The target, the archaeal large ribosomal subunit protein eL31: MAEQEEERIMIVPLRAAWAASRTDRTPRAIKAIREHVKQHLKPDRIFIDDVLNEFLWKRGREHPPRRIRIKAIKFEDGSAVVSLPED

The starting antibody Fv: VH: QVQLVQSGAEVKKPGASVKVSCKASGYTYKYELSNWVRQAPGQGLEWMGEIFPNSGETYYDEKFQGRVTMTRDTSISTAYMELSRLRSDDTAVYYCARWFLGRNGSADYWGQGTTVTVSS VL: DIQMTQSPSFLSASVGDRVTITCRASQSISDSLAWYQQKPEKAPKRLIYKASRLDSGVPSRFSGSGSGTEFTLTISSLQPEDFATYYCQQLKSYPLTFGQGTKLEIK

Backbone model:
């Protein structure tokens, strides 16, 4: 069984996404989240939870949030799951 | 229990496109991604790119950027790889490989491979 | 891009031998490395992840070690079914490059 190795709550700035063309903003926001988690937790694989993905897309391709608070959990096998914090 | 079944062999002319499918059956995972890897005759493995099905996000090796498109249809558990402007050196076996995160850690499954032959 | 160089490219050994295959990364990849076995005309199968973690169902004679730029796959007592080509893959940064492979023949 993969066990939880590390958990962090982070605020990720999504400024890079808003610098992209309008139709690329939400995809770029997701990439910014992945890069931020990669930098700070150094996992091999990063999975975006469905609820977080729906949150990022709820205002379409052009209006992601300017920043986002996330929870990242890294497991001992090098995978990580990124989700919205529960409280 | 997870099986990945790829579409059948294809013969193409230079300049054409090919779209290879990869269907998963037998198990459902919350977190997954699909990799595409090719292998030319007598050569080693070459990573092409990957797609994350829930977000639709893709990452491609730069050498295929502009020629490769990876997509998915989650309703039928199928990933696709399309390679355009084919050249003879694109002749290879194309594999899909799917990574799953489950209760017992990550798991790695491979399709049977799809032979694509590009010849005049 | 991170280049992965395997050595040797070709290896011939007898049943029961201890075999070691080395993989070198052009820059540090920490422990973000996997090892694969590929038999002729078959898809690859992952043996080792995170440099040293044995995948489920893989015989205990296989082991991995290393970190940073130098990694090894060891087969402690070679069996006839271990005839295959072995690949390492780095998972640190895109593109997720493979080594060129090591073909292992058993007599």
């Amino acid at each position: 069984m993969a066990e939880q190795e590390e958990e962090r709550i982070m605020i990720v700035p999504l400024r890079a996404a808003w610098a992209a063309s309008r139709t690329d903003r939400t995809p770029r926001a997701i990439k910014a989240i992945r890069e931020h988690v990669k930098q700070h937790l150094k996992p091999d694989r990063i999975f975006i939870d469905d609820v977080l993905n729906e949150f990022l897309w709820k205002r379409g391709r052009e209006h992601p949030p300017r920043r986002i608070r996330i929870k990242a959990i890294k497991f001992e096998d090098g995978s990580a799951v990124v989700s919205l914090p529960e409280d | 229990q997870v099986q990945l079944v790829q579409s059948g062999a294809e013969v193409k002319k230079p300049g054409a496109s090919v779209k290879v499918s990869c269907k998963a059956s037998g198990y459902t995972y919350k977190y997954e991604l699909s990799n595409w890897v090719r292998q030319a005759p007598g050569q080693g493995l070459e990573w092409m790119g990957e797609i994350f099905p829930n977000s639709g996000e893709t990452y491609y090796d730069e050498k295929f950027q502009g020629r490769v498109t990876m997509t998915r249809d989650t309703s039928i558990s199928t990933a696709y790889m399309e390679l355009s402007r084919l050249r003879s050196d694109d002749t290879a076996v194309y594999y899909c490989a799917r990574w799953f995160l489950g209760r017992n850690g990550s798991a790695d499954y491979w399709g049977q491979g799809t032979t694509v032959t590009v010849s005049s | 891009d991170i280049q992965m160089t395997q050595s040797p490219s070709f290896l011939s050994a007898s049943v029961g031998d201890r075999v070691t295959i080395t993989c070198r990364a052009s820059q540090s990849i920490s422990d973000s490395l996997a090892w694969y076995q590929q038999k002729p005309e078959k898809a690859p199968k992952r043996l080792i992840y995170k440099a040293s973690r044995l995948d489920s169902g893989v015989p205990s004679r296989f082991s991995g070690s290393g970190s940073g730029t130098e990694f090894t796959l060891t087969i402690s007592s070679l069996q006839p079914e271990d005839f295959a080509t072995y690949y390492c893959q780095q998972l640190k940064s895109y593109p997720l490059t493979f080594g060129q492979g090591t073909k292992l023949e058993i007599k």

The site was a set of strands bearing hydrophobic Phe47, Phe75 and Val81, among basic Arg34 and Arg45 and acidic Asp44, Asp49, Asp50, Glu76 and Asp77. Antibody residues are marked VH or VL, all others are the target's, and numbering is sequential along each chain. Every structure was modelled, and every binding outcome is a prediction from such a model rather than a measurement. Each variant was compared with the baseline, the best design up to that point.

VH Trp99Tyr, in CDR-H3, left predicted affinity about the same. Tryptophan had rested against Arg45; tyrosine did too, while reaching Phe47 and hydrogen-bonding to Asp77 and Ser79. The extra contacts brought no clear benefit, so tryptophan stayed.

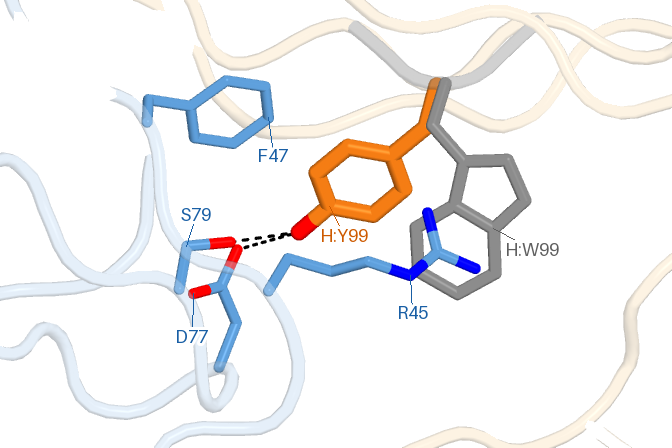
VH Trp99Tyr, with the old side chain gray, the new one orange, and target Arg45, Phe47, Asp77 and Ser79 blue. The close-ups each come from a single predicted structure, whose polar contacts are dashed; the discussion ignores those that don't recur across predictions.

VH Asn104Gly + VH Asp108Glu, both in CDR-H3, came out ahead in the prediction and became the baseline. Asparagine had only grazed Met1 and Ala2, and neither glycine nor either acid at VH 108 held a steady contact. VL Leu96 settled against Arg45, while VL Tyr49 left Asp77. An effect on loop shape is plausible, but the pair did not separate the two contributions.

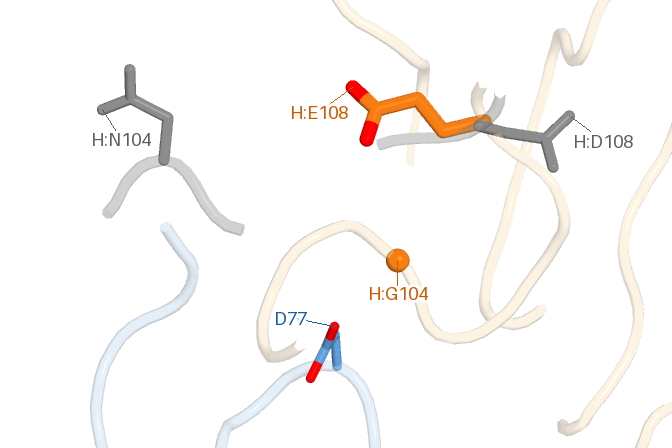
VH Asn104Gly + VH Asp108Glu near Asp77, with the old binder laid onto the new pose.

VH Trp99Val made little difference to predicted binding and was not kept. Tryptophan only brushed Arg45 in this baseline, and valine made no lasting contact, so the large ring seemed dispensable.

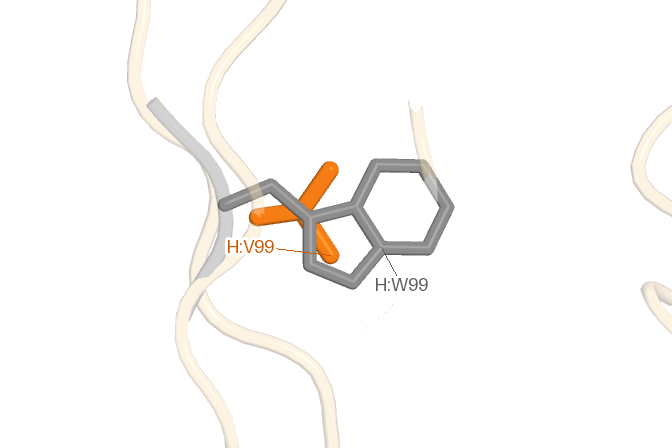
VH Trp99Val, with the old binder overlaid on the new pose.

With VH Gly102Ser + VL Leu96Gln, predicted affinity fell sharply. The CDR-H3 glycine had no stable contact, and serine merely skimmed Ala2. In CDR-L3, leucine's packing against Arg45 gave way to glutamine's glancing contact with Asp44 and Arg45, and the pose shifted. Lost packing or a less pliable loop could have been responsible.

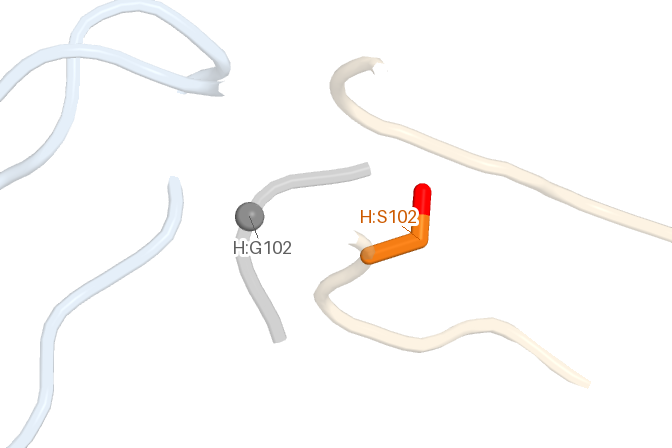
VH Gly102Ser, with the old binder superimposed on the new pose.

VH Phe52Gln + VH Gly104Arg came out far behind in the prediction. Neither old residue had steadily engaged the target. The CDR-H2 glutamine hydrogen-bonded to the backbone of Ile46 and Ile48, and arginine formed a salt bridge with Glu3, but the binder moved and VL Leu96 lost Arg45. New polar bonds must repay the cost of shedding water, and these may not have done so.

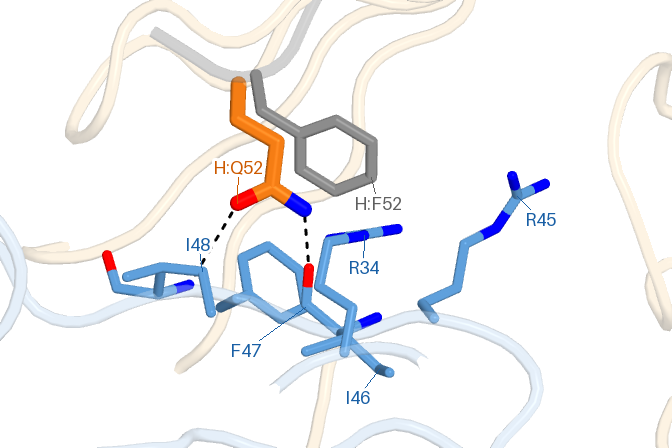
VH Phe52Gln beside Arg34, Arg45, Ile46, Phe47 and Ile48.

VH Arg103Lys + VL Leu91Val raised predicted affinity, and both were carried forward. Arginine had lightly touched Met1, and leucine had grazed Asp44 and Arg45. Now the lysine backbone hydrogen-bonded to Asp77 and the valine backbone to Arg45, while VH Gly102 also bonded to Asp77. The smaller side chains may have let the main chains fit better against these charged groups.

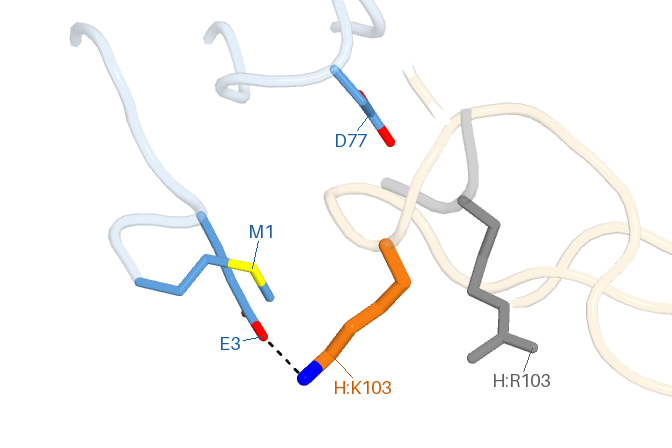
VH Arg103Lys with Met1, Glu3 and Asp77.

For VH Asn54Tyr + VL Tyr49Phe, predicted affinity dropped steeply. The CDR-H2 asparagine had nestled against Asp49 and Asp50, hydrogen-bonding to both the side chain and backbone of Asp50. Tyrosine kept only packing against Asp50. Framework position VL 49 had no steady contact before or after, which makes the lost amide the likelier cause.

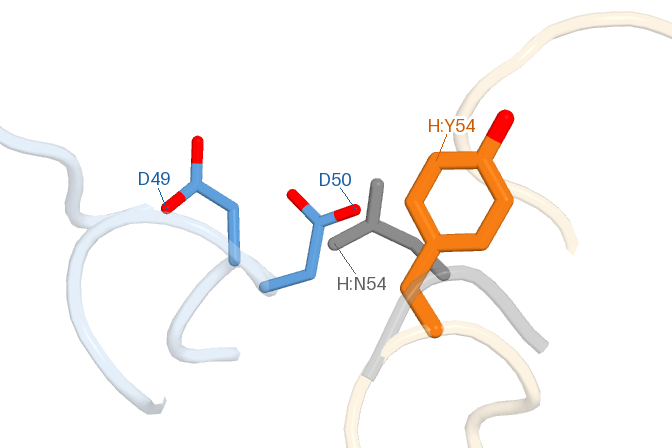
VH Asn54Tyr beside Asp49 and Asp50.

VH Phe52Lys + VH Ser55Tyr finished far behind the baseline in the prediction. Phenylalanine had by now packed against Phe47, and serine had skirted Ile48, Asp49 and Asp50. The variant could not be placed reliably, so its contacts are unknown. A charge beside an aromatic patch and added bulk in CDR-H2 are both possible liabilities.

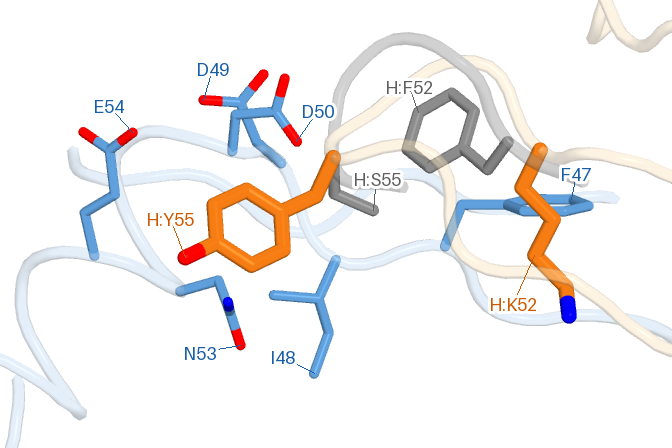
VH Phe52Lys + VH Ser55Tyr with Phe47, Ile48, Asp49 and Asp50.

With VH Pro53Asn, predicted affinity rose, giving a new baseline. Neither residue held a contact with the target, but nearby VH Ser55 now packed against Asp50. Proline restricts the backbone, so replacing it may have let CDR-H2 settle more closely.

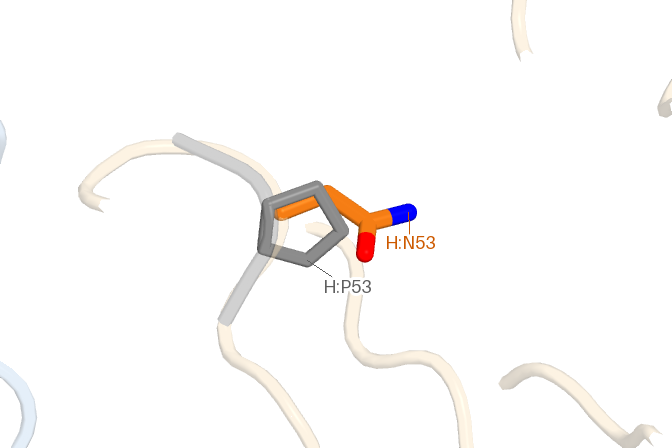
VH Pro53Asn, with no target residue near enough to draw.

VH Gly104Asn lowered predicted affinity. Glycine's backbone had been hydrogen-bonding to Asp77, whereas asparagine made no steady contact. VH Trp99 also lost Phe47 and Ser79, and VH Leu101 lost Val81. This lone reversal supported glycine's part in the earlier gain, probably because it allows a turn that presents the backbone to Asp77.

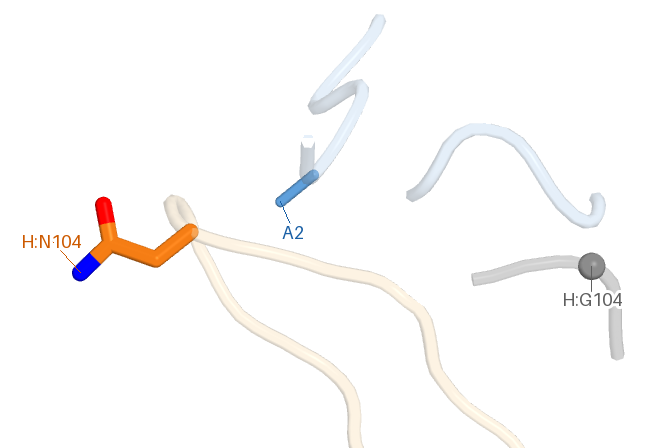
VH Gly104Asn near Ala2, with the old binder laid onto the new pose.

VL Ser32Arg, in CDR-L1, came out about level in the prediction and was not adopted. Serine's hydrogen bond to Asp44 became a salt bridge, and arginine also bonded to the backbone of Glu76 and Asp77. However, VL Lys50 gave up contacts with those same two residues, suggesting that one cation had simply displaced another.

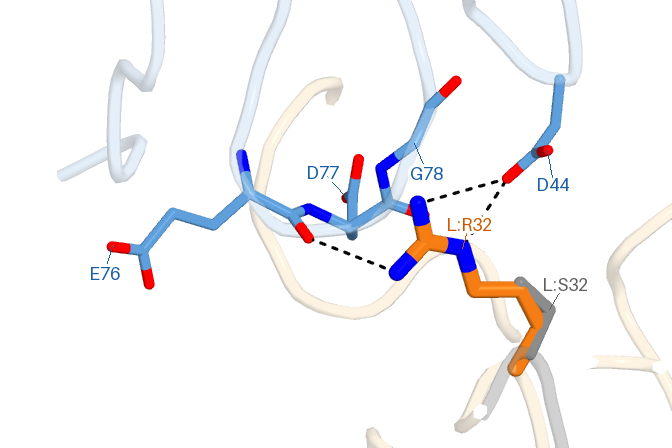
VL Ser32Arg with Asp44, Glu76, Asp77 and Gly78.

VH Ser55His + VH Glu57Trp brought a large fall in predicted affinity. Serine's packing against Asp50 dwindled to faint histidine contacts, and glutamate's salt bridge with Arg34 was exchanged for tryptophan lying against Ile30. The pose shifted, and VH Asn54 lost much of its hold on Asp49 and Asp50. Crowding and the missing charge pair may both have mattered.

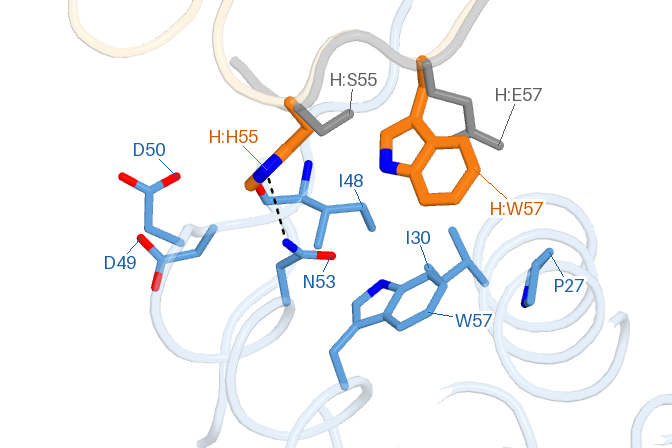
VH Ser55His + VH Glu57Trp near Ile30, Ile48, Asp49 and Asp50, with the old binder overlaid on the new pose.

VH Leu101Val + VH Gly102Leu came out behind in the prediction. VH Leu101 had spanned Phe47, Phe75 and Val81, but the shorter valine reached only Phe75. The glycine's backbone bonds to Asp77 and Ser79 vanished, as did those from VH Lys103 and VH Gly104 to Asp77. Either the thinner hydrophobic cover or the disrupted loop could explain the loss.

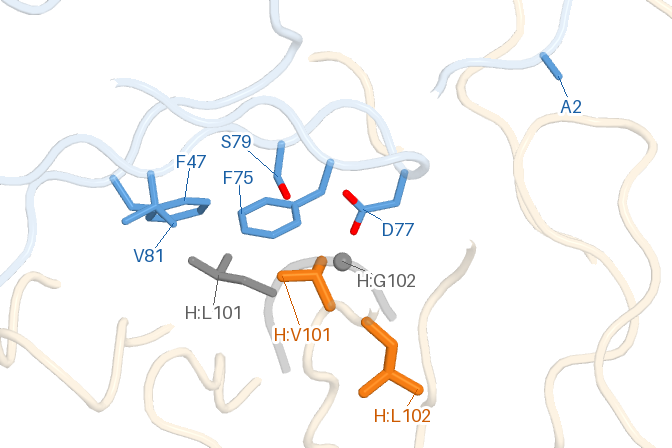
VH Leu101Val + VH Gly102Leu with Phe47, Phe75, Asp77, Ser79 and Val81.

After VH Lys103Arg, predicted affinity held steady, and lysine remained. Arginine preserved the backbone bond to Asp77 without lysine's packing against Met1 and Ala2. This hinted that VL Leu91Val had driven the earlier paired gain, although it was never tested alone.

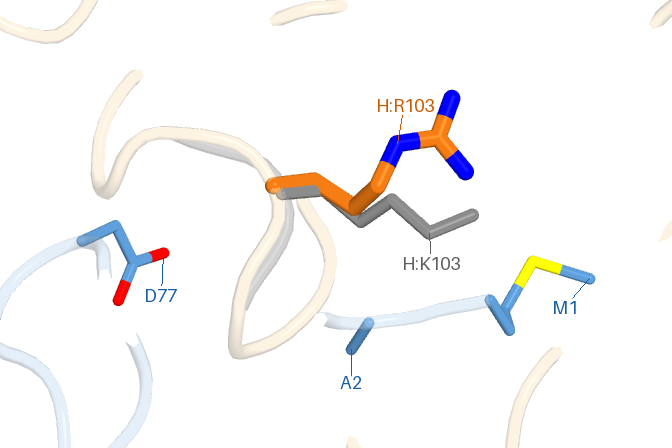
VH Lys103Arg beside Met1, Ala2 and Asp77.

VH Trp99Ser + VH Gly105Leu roughly tied in the prediction, leaving the baseline unchanged. Serine lost tryptophan's contacts with Arg45, Phe47 and Ser79. Leucine packed against Arg45, Asp77 and Ser79, keeping glycine's backbone bond to Asp77 but not that to Arg45. It may have filled some of the space the ring had vacated.

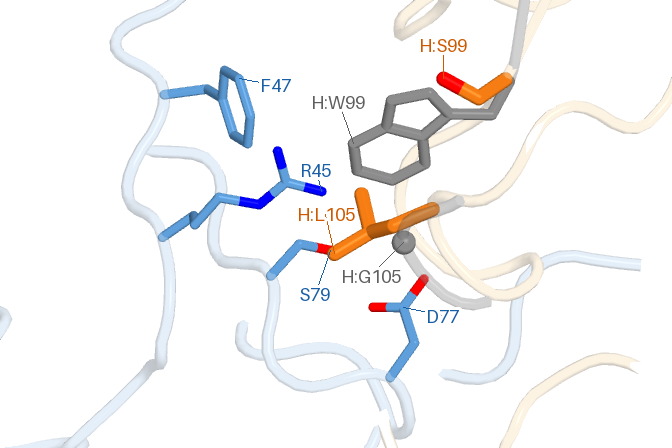
VH Trp99Ser + VH Gly105Leu with Arg45, Phe47, Asp77 and Ser79.

VH Ser55Ala scarcely moved predicted affinity, so serine was retained. Both residues sat against Asp50, which suggested that the hydroxyl added little.

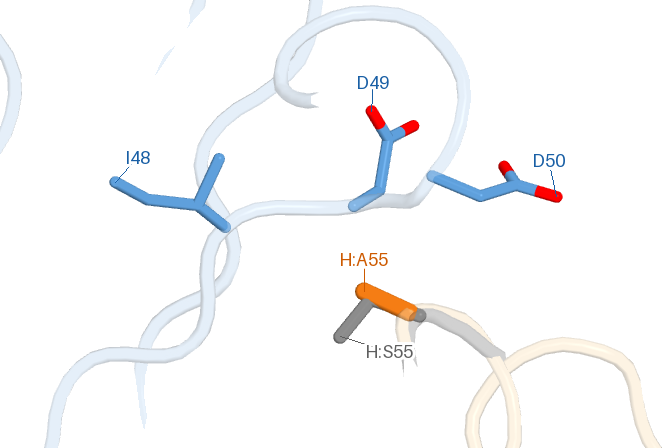
VH Ser55Ala beside Ile48, Asp49 and Asp50.

With VH Ser55Gly, predicted affinity fell. Packing against Asp50 weakened to a passing touch, and the backbone bonds from VH Gly102 to Ser79 and from VL Val91 to Arg45 were lost. Serine and alanine share a beta carbon that glycine lacks, and it may both supply the contact and steady the loop.

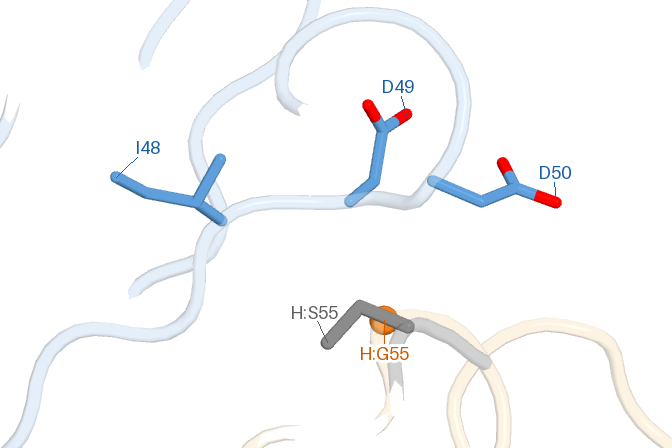
VH Ser55Gly beside Ile48, Asp49 and Asp50.

The best design overall carried VH Pro53Asn + VH Arg103Lys + VH Asn104Gly + VH Asp108Glu + VL Leu91Val. It came out far ahead of the start in the prediction, with a confidently modelled interface.

Its sequence: VH: QVQLVQSGAEVKKPGASVKVSCKASGYTYKYELSNWVRQAPGQGLEWMGEIFNNSGETYYDEKFQGRVTMTRDTSISTAYMELSRLRSDDTAVYYCARWFLGKGGSAEYWGQGTTVTVSS VL: DIQMTQSPSFLSASVGDRVTITCRASQSISDSLAWYQQKPEKAPKRLIYKASRLDSGVPSRFSGSGSGTEFTLTISSLQPEDFATYYCQQVKSYPLTFGQGTKLEIK

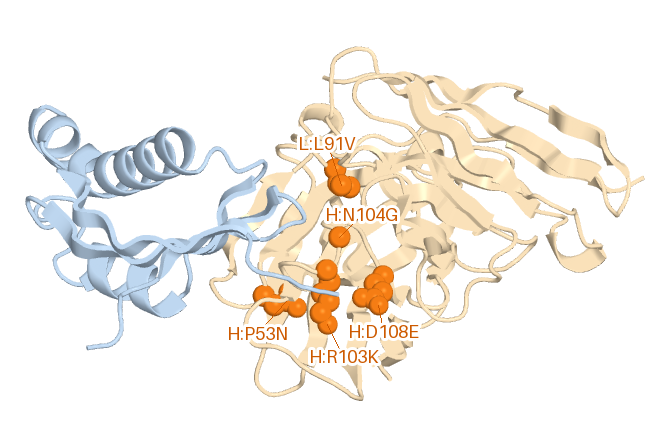
The final complex, with the target pale blue, the binder pale orange and side chains that differ from the start as orange spheres.

Against this target, the predictions favor a CDR-H3 that offers its backbone to Asp77 along VH 102 to 105, with glycine at VH 104 and perhaps VH 102. They also appear to favor a leucine-sized hydrophobe at VH 101 to cover Phe47, Phe75 and Val81. In CDR-H2, they prefer asparagine to proline at VH 53, and serine or alanine at VH 55. Paired mutations give less certain support to VH Phe52 against Phe47, the VH Asn54 amide at Asp50, the VH Glu57 carboxylate opposite Arg34, and aliphatic VL Val91 and VL Leu96 at Arg45. VH 99 tolerated several sizes, VH 103 took lysine or arginine, and VL 32 took serine or arginine. The changes to avoid, on these predictions, are bulky rings at VH 54, 55 and 57, glycine at VH 55, a side chain at VH 104, and extra polar bonds that come at the cost of the existing fit.